# Fitting a nanobody to a putative pre-16S rRNA nuclease

The target, a putative pre-16S rRNA nuclease from the Parcubacteria group: MSKYLGIDYGDKRIGIAISDEEGRFAFPRDVVLNEQGKLQECLDKIIEKENISAIIVGLPLNFRMKDTAQTTKVRRFGKFLQEKFHKEVIFENEILSTKESERFGGSTKEMIDASSAALILQSYLSRLK

The starting binder, a nanobody: QVQLQESGGGLVQPGGSLRLSCSASGSLSKFVMVGWYRQALGKQRELVANIIGEAFRQYIDSVKGRFTISRDNAKNMVYLQMNSLKPEDTAVYFCNAQRLLGGWYSDRTDYWGQGTQVTVSS

Predicted structure:
């Protein structure tokens, strides 16, 4: 069984989630600073330690399904991941409803970022069924 | 260190209901995930339900629509309302809480309760 990695890309911080071995449930894993050396070192360790089959990256689209400046950064980040780690990178659209946004209230910033990564990954995993 | 203690287990007939409670000795608001797992005799421990952050809930398919998980951070409590119980729900139920330790290599630190027995039999 292979695990999936979920990523919530941000300018300052990146949220990381990982699936169970059966690919049914996503769990928050870590939050790292978006600094090239620290990010790459973290991803190297996770990908080496875990048997990762694919990396799911949240793609922030507006309500009109159009790219933003952040979307462009996220697509570039996905290309880096694919080239660096030789893993399939799949984008998961992040058009969050008001109900889904309310699920993160009351948490610290680190918990929010990791929880967002888990939600992104869980959305993808739910579509595989 | 946080200690978790379950209560509310017992013997119930099929179709009955139970409410499990999990009391934490420390603040639950610092945990990224809280949940309930179960272990039936001769089987491995499996997830039943969890809450990621404050409100995002996950359930295994076999309990969807019958079980409801909730948390009360002010009281440091986690609950599992179990309705329409079936013999297949018979197991020891464990409360679990997880927090991130920080850093790129961190494993999650899991805290577990001692478990409470739920038995559903006719």
């Amino acid at each position: 069984m292979s695990k999936y990695l979920g990523i919530d890309y941000g300018d300052k911080r990146i949220g990381i989630a990982i699936s169970d071995e059966e690919g049914r449930f996503a769990f928050p894993r870590d939050v790292v600073l978006n600094e090239q050396g620290k990010l790459q070192e973290c991803l190297d360790k996770i990908i080496e330690k875990e048997n990762i089959s694919a990396i799911i990256v949240g793609l922030p689209l507006n309500f009109r399904m159009k790219d933003t400046a952040q979307t462009t950064k996220v697509r570039r980040f996905g290309k880096f991941l694919q080239e660096k780690f030789h893993k399939e990178v799949i984008f998961e659209n992040e058009i969050l409803s008001t109900k889904e946004s309310e699920r993160f209230g009351g948490s610290t910033k680190e918990m929010i970022d990791a929880s967002s990564a888990a939600l992104i990954l869980q959305s993808y995993l739910s579509r595989l069924k | 260190q946080v200690q978790l203690q379950e209560s509310g287990g017992g013997l119930v007939q099929p179709g009955g209901s139970l409410r499990l409670s999990c009391s934490a000795s420390g603040s639950l608001s610092k945990f990224v995930m809280v949940g309930w797992y179960r272990q039936a005799l001769g089987k491995q421990r499996e997830l039943v339900a969890n809450i990621i952050g404050e409100a995002f809930r996950q359930y295994i398919d076999s309990v969807k629509g019958r079980f409801t998980i909730s948390r009360d951070n002010a009281k440091n409590m986690v609950y599992l309302q179990m309705n329409s119980l079936k013999p297949e729900d018979t197991a020891v139920y464990f409360c679990n809480a997880q927090r991130l330790l920080g850093g790129w290599y961190s494993d999650r630190t899991d805290y577990w309760g001692q478990g409470t027995q739920v038995t559903v039999s006719s």

The site comprises target loop residue F25, the strand from A26 to L33, and a helical surface bearing S115, L119 and Q122. Initially, the binder's framework covers target F25, CDR1 meets F27 and P28, CDR2 reaches the helical surface and R103, and CDR3 lies against R29, E41 and C42. Numbering is sequential along each chain and follows no antibody scheme.

All structures and outcomes here are computed rather than measured, so real binding may differ.

## 1. W104->Y/R108->T

The W104->Y/R108->T candidate's predicted affinity for the target is essentially maintained. In CDR3, residue 104 trades target E41 and C42 for L33, while residue 108 goes from grazing target P28 to resting on R29. The exchanges appear to balance, and the starting binder remains the working design.

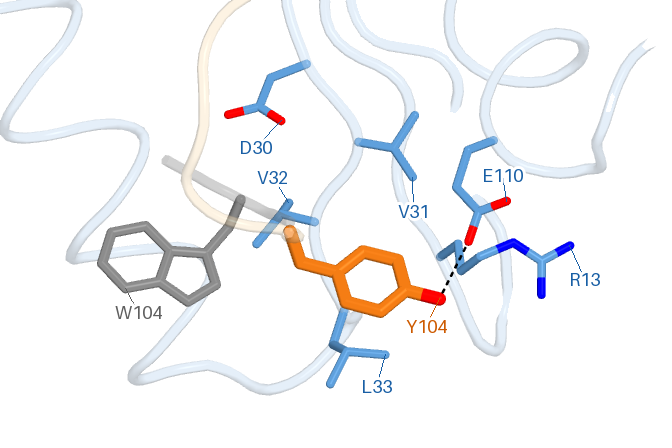
W104->Y near target D30 to L33, with the old binder laid onto the new pose, the old side chain gray, the new one orange and target residues blue. Only one of the repeated predictions is pictured each time, with dashes for its possible hydrogen bonds; the discussion ignores those that don't recur across predictions.

## 2. M33->W

Following M33->W, modelled binding is reduced. The CDR1 methionine lies against target F27, but with tryptophan the binder cannot be placed reliably. The large indole may crowd this spot, and the edit is dropped.

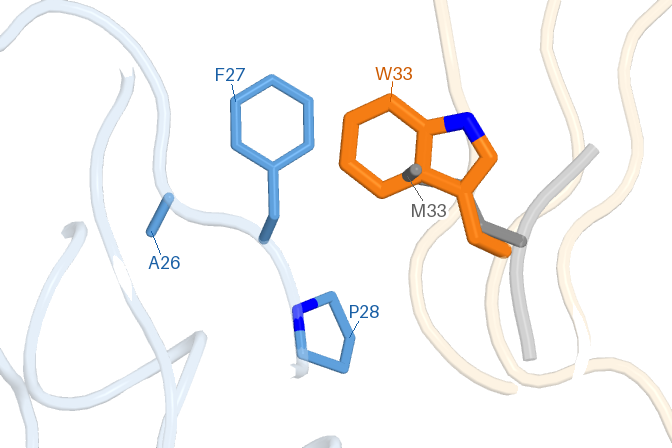
M33->W beside target A26, F27 and P28.

## 3. F56->H/L100->F

Candidate F56->H/L100->F shows a loss in predicted affinity. Beforehand, F56 in CDR2 contacts target R103, L119 and Q122, and L100 in CDR3 contacts R29. The new pose is too uncertain to explain the loss, and neither edit can be singled out. Both are set aside.

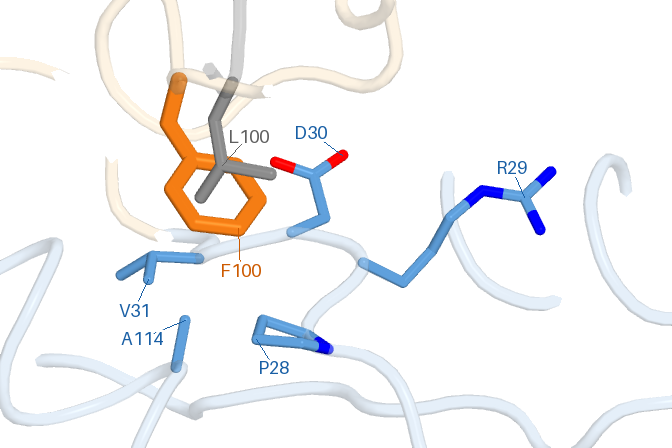
L100->F near target P28 to V31 and A114.

## 4. M33->N

When introduced into this binder, M33->N is predicted to improve binding. Asparagine only brushes target F27, where methionine packed, but binder E54 gains a backbone hydrogen bond with target R103. Given the tryptophan result, a smaller residue may let the neighbouring loops settle more comfortably. N33 enters the working design.

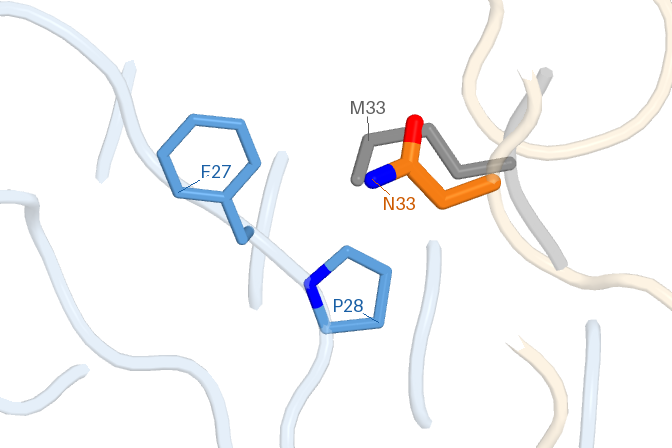
M33->N beside target F27 and P28.

## 5. W104->Y

The W104->Y candidate's computed affinity stays about level. Tryptophan now rests on target K45, whereas tyrosine skims D30, V31 and V32. CDR2 also loses several contacts with target R103, including the bond from binder E54. The light approach to the strand seems to bring no net benefit, and W104 stays.

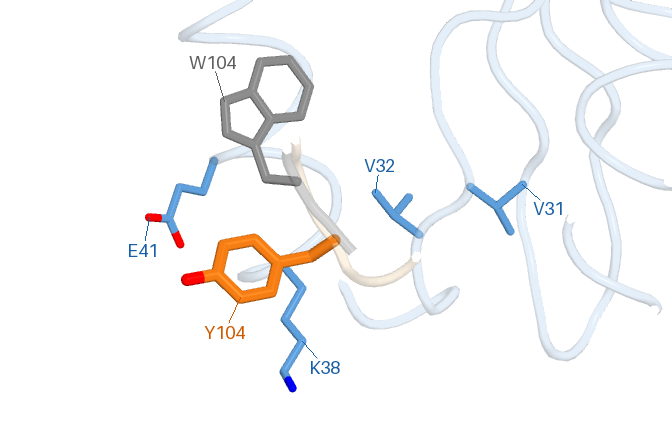
W104->Y near target V31, V32, K38 and E41, with the old binder laid onto the new pose.

## 6. E54->T/F56->Y

Following E54->T/F56->Y, predicted binding is little altered. In CDR2, threonine lacks the backbone bond to target R103, while tyrosine leaves R103 but keeps L119 and Q122. Binder Q58 also loses a bond to target A26. These losses do not explain the even result, and neither edit is kept.

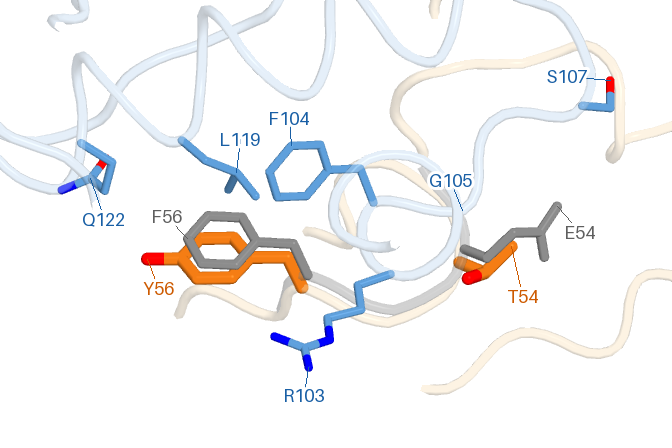
E54->T/F56->Y among target R103, G105, L119 and Q122.

## 7. I52->G/A55->Y

Candidate I52->G/A55->Y shows a large loss in modelled affinity. In the working design's CDR2, I52 fits against target P28, S115 and A118, and A55 pairs its backbone with target R103. No reliable pose emerges afterwards. Glycine may leave a hydrophobic gap, tyrosine may obstruct the pairing, or both. The edits are discarded.

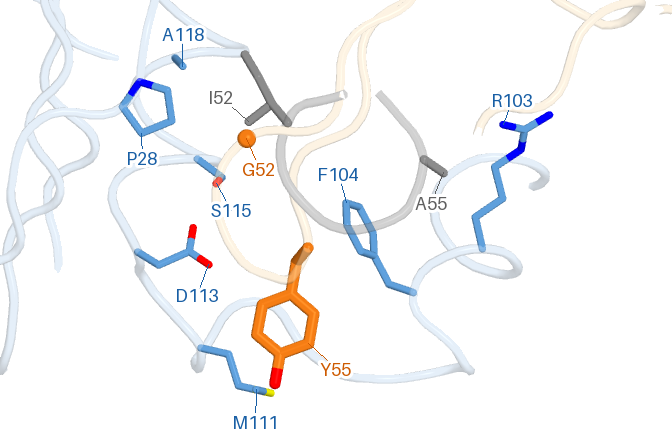
I52->G/A55->Y near target P28, R103, S115 and A118.

## 8. L100->F

Introduced alone, L100->F is expected to impair binding. Leucine now touches target A114; phenylalanine keeps that contact and spreads onto P28, R29 and D30. Meanwhile, binder E54 and F56 lose their contacts with target R103. The ring may gain its extra surface by shifting the binder's seating, and L100 is retained.

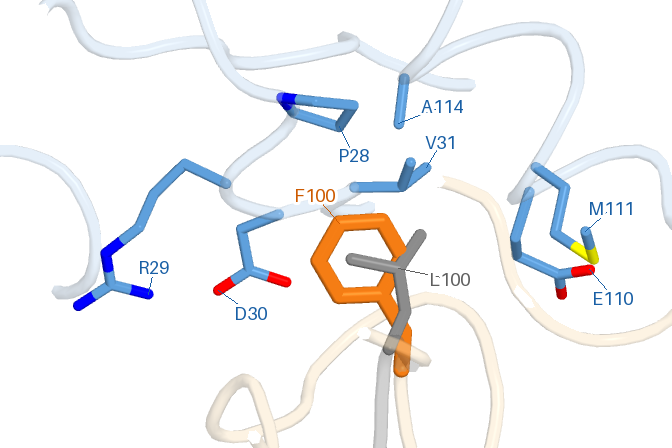
L100->F near target P28, R29, D30 and A114.

## 9. D107->G

The D107->G candidate's predicted affinity increases. This CDR3 aspartate, initially salt-bridged to target R29 and K49, has no steady partner in the working design. Glycine hydrogen-bonds through its backbone to target D30, and binder R108 gains a bond to the target P28 backbone and packing against R29. Added flexibility, or removal of a negative charge near D30, may let the loop approach. G107 is carried forward.

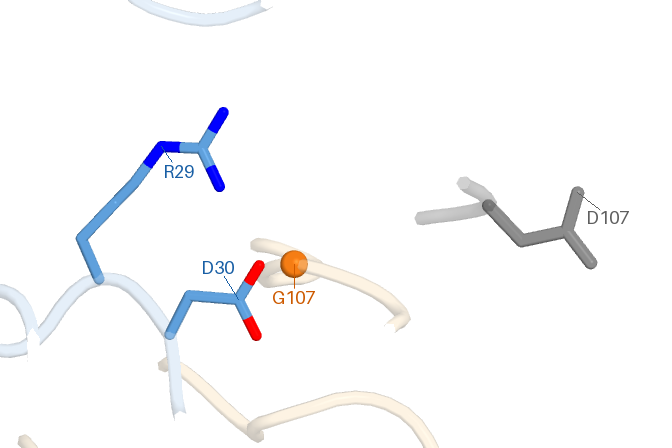
D107->G beside target R29 and D30, with the old binder laid onto the new pose.

## 10. W104->Y

Following W104->Y on this background, modelled binding is enhanced. Tryptophan contacts only target L33, whereas tyrosine nestles among R13, V31, V32, L33 and E110. Binder Y105 gains hydrogen bonds to the target backbone at V31 and L33. The same edit is neutral in candidate 5, which lacks only G107, so that glycine probably positions the loop to suit the smaller ring. Y104 joins the working design.

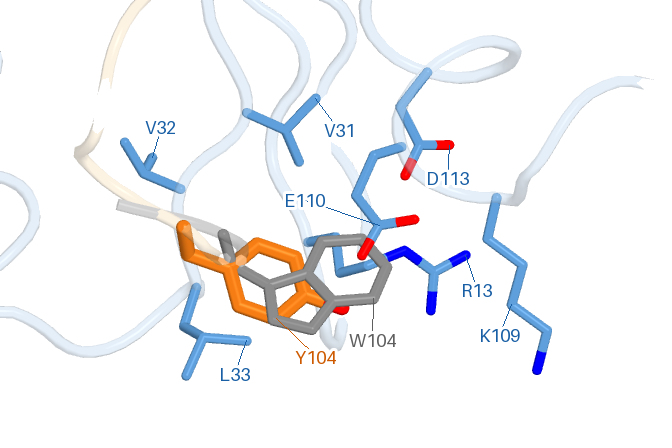
W104->Y among target R13, V31, V32, L33 and E110.

## 11. E54->Q

Candidate E54->Q shows no clear change in computed affinity. Glutamine preserves the backbone bond to target R103 and adds a hydrogen bond to S107. Such a polar contact may barely repay the cost of displacing water. E54 remains.

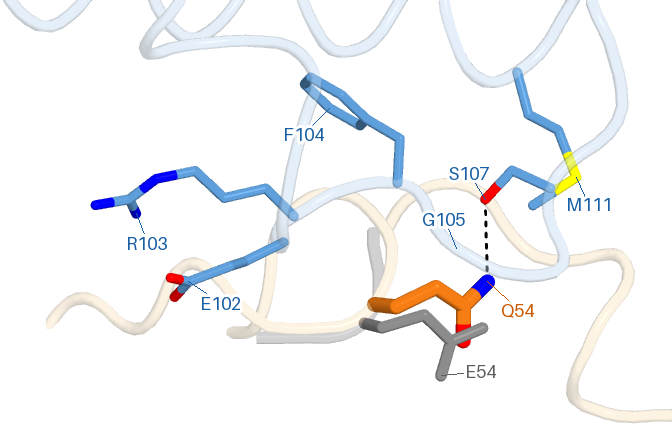
E54->Q near target R103 and S107.

## 12. G53->R

Placed in CDR2, G53->R has little predicted effect on binding. Glycine lightly touches target R103, F104 and S115. Arginine lies against target E102 and S115 and hydrogen-bonds to S107 and the E102 backbone, while binder Y104 loses target E110. Immobilizing a long, charged side chain may offset the gains, and the edit is not adopted.

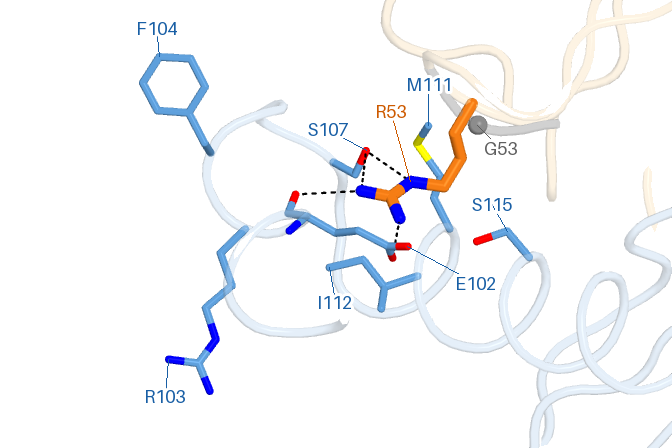
G53->R among target E102, S107 and S115.

## 13. G53->F/Y105->G

The G53->F/Y105->G candidate's modelled affinity rises. Phenylalanine replaces glycine's faint contacts with hydrophobic packing on target M111 and I112. Binder residue 105 gives up target V32, L33, K38 and C42, but keeps its backbone pairing with V31 and adds a bond to D30. Binder Q58 also bonds to the target A26 backbone. Either edit could drive the gain, and both are carried forward.

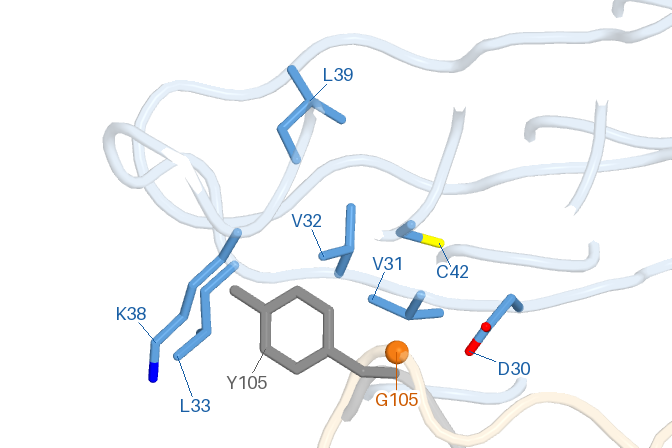
Y105->G beside target D30 to L33, K38 and C42.

## 14. Q58->M/R108->L

Following Q58->M/R108->L, predicted binding is sharply reduced. Methionine in CDR2 still contacts target F25, and leucine in CDR3 still contacts R29, but the hydrogen bonds to the target backbone at A26 and P28 disappear. Their loss plausibly outweighs relief of the repulsion between binder R108 and target R29, although each edit's share is unknown. Neither is kept.

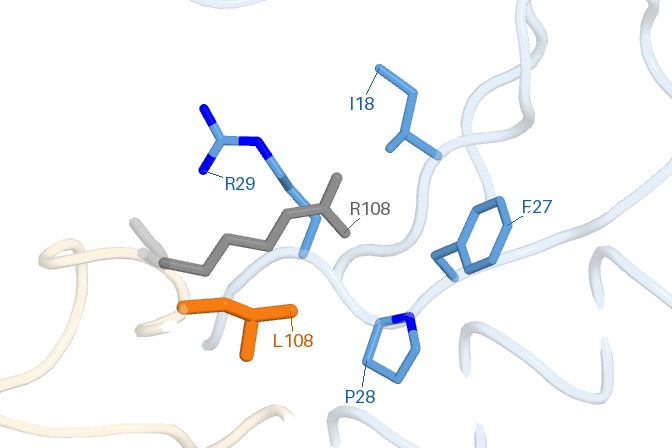
R108->L near target I18, F27, P28 and R29.

## 15. F56->L/L100->Y

Candidate F56->L/L100->Y shows a large loss in expected affinity. Binder residue 56 still meets target L119 and Q122. Residue 100 leaves target E110 and M111 for P28, R29 and D30, bonding to the R29 backbone, while binder R108 loses its packing there. The resemblance to candidate 8 suggests that a ring fits poorly at 100, though F56->L may contribute. Both edits are dropped.

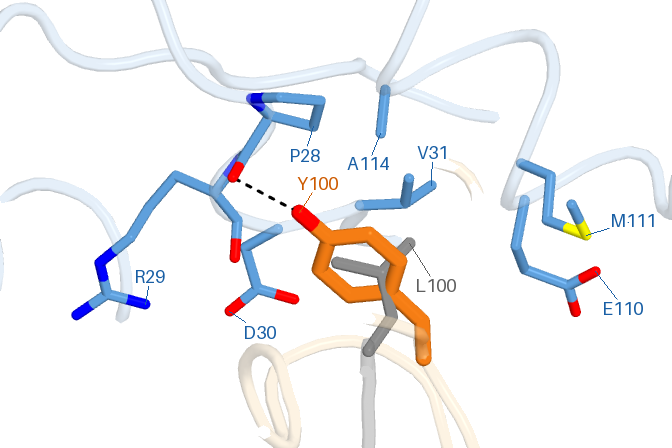
L100->Y among target P28 to D30, E110, M111 and A114.

## 16. G105->S

When introduced into CDR3, G105->S has no appreciable effect on predicted binding. Serine keeps the backbone pairing with target V31 and trades the D30 bond for contact with C42. Tyrosine, glycine and serine all support this pairing, which may matter more than the side chain. G105 stays.

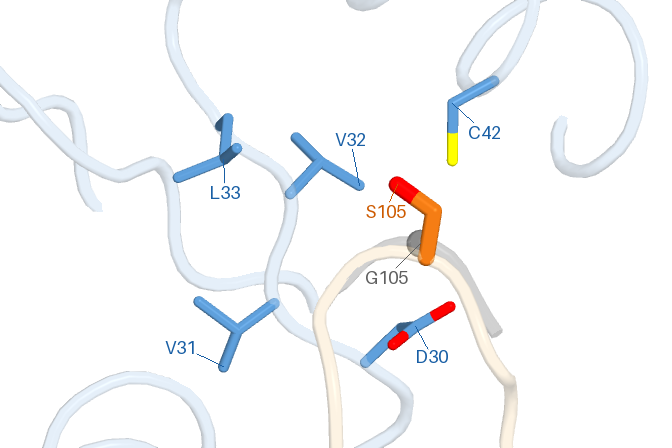
G105->S beside target D30, V31 and C42.

## The final design and what the target favors

The best design is candidate 13, carrying M33->N/G53->F/W104->Y/Y105->G/D107->G. It is predicted to bind far better than the starting nanobody, with a confidently modelled interface.

Its sequence: QVQLQESGGGLVQPGGSLRLSCSASGSLSKFVNVGWYRQALGKQRELVANIIFEAFRQYIDSVKGRFTISRDNAKNMVYLQMNSLKPEDTAVYFCNAQRLLGGYGSGRTDYWGQGTQVTVSS

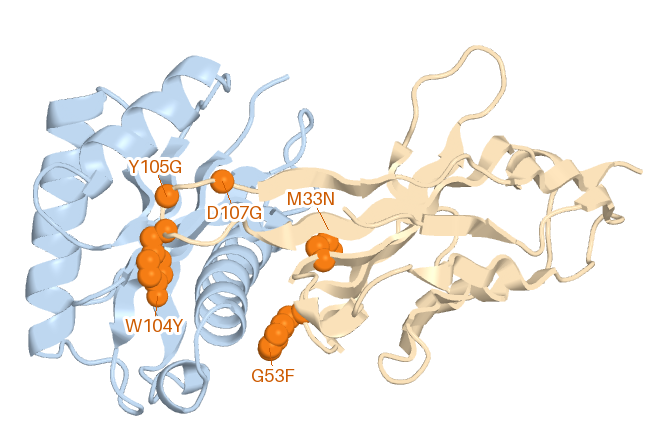
The final complex, with the target pale blue, the binder pale orange and side chains that differ from the start as orange spheres.

The predictions favor a binder that hydrogen-bonds along the target strand. Glycines at binder 105 and 107 offer their backbones to target D30, with 105 also pairing with V31, and the polar side chains of binder Q58 and R108 reach the target backbone at A26 and P28. With G107 present, tyrosine at 104 fits among target R13, V31, L33 and E110.

Hydrophobic packing surrounds these bonds. Binder L47 and I60 cover target F25, binder V32 and I52 meet target P28, and binder F53, F56 and L100 rest on the helical surface. The predictions prefer compact asparagine at binder 33 and leucine at 100, and disfavor the aromatic rings tried at both. On the less certain evidence of paired edits, they also discourage stripping the I52 side chain, enlarging A55, or exchanging Q58 and R108 for nonpolar residues.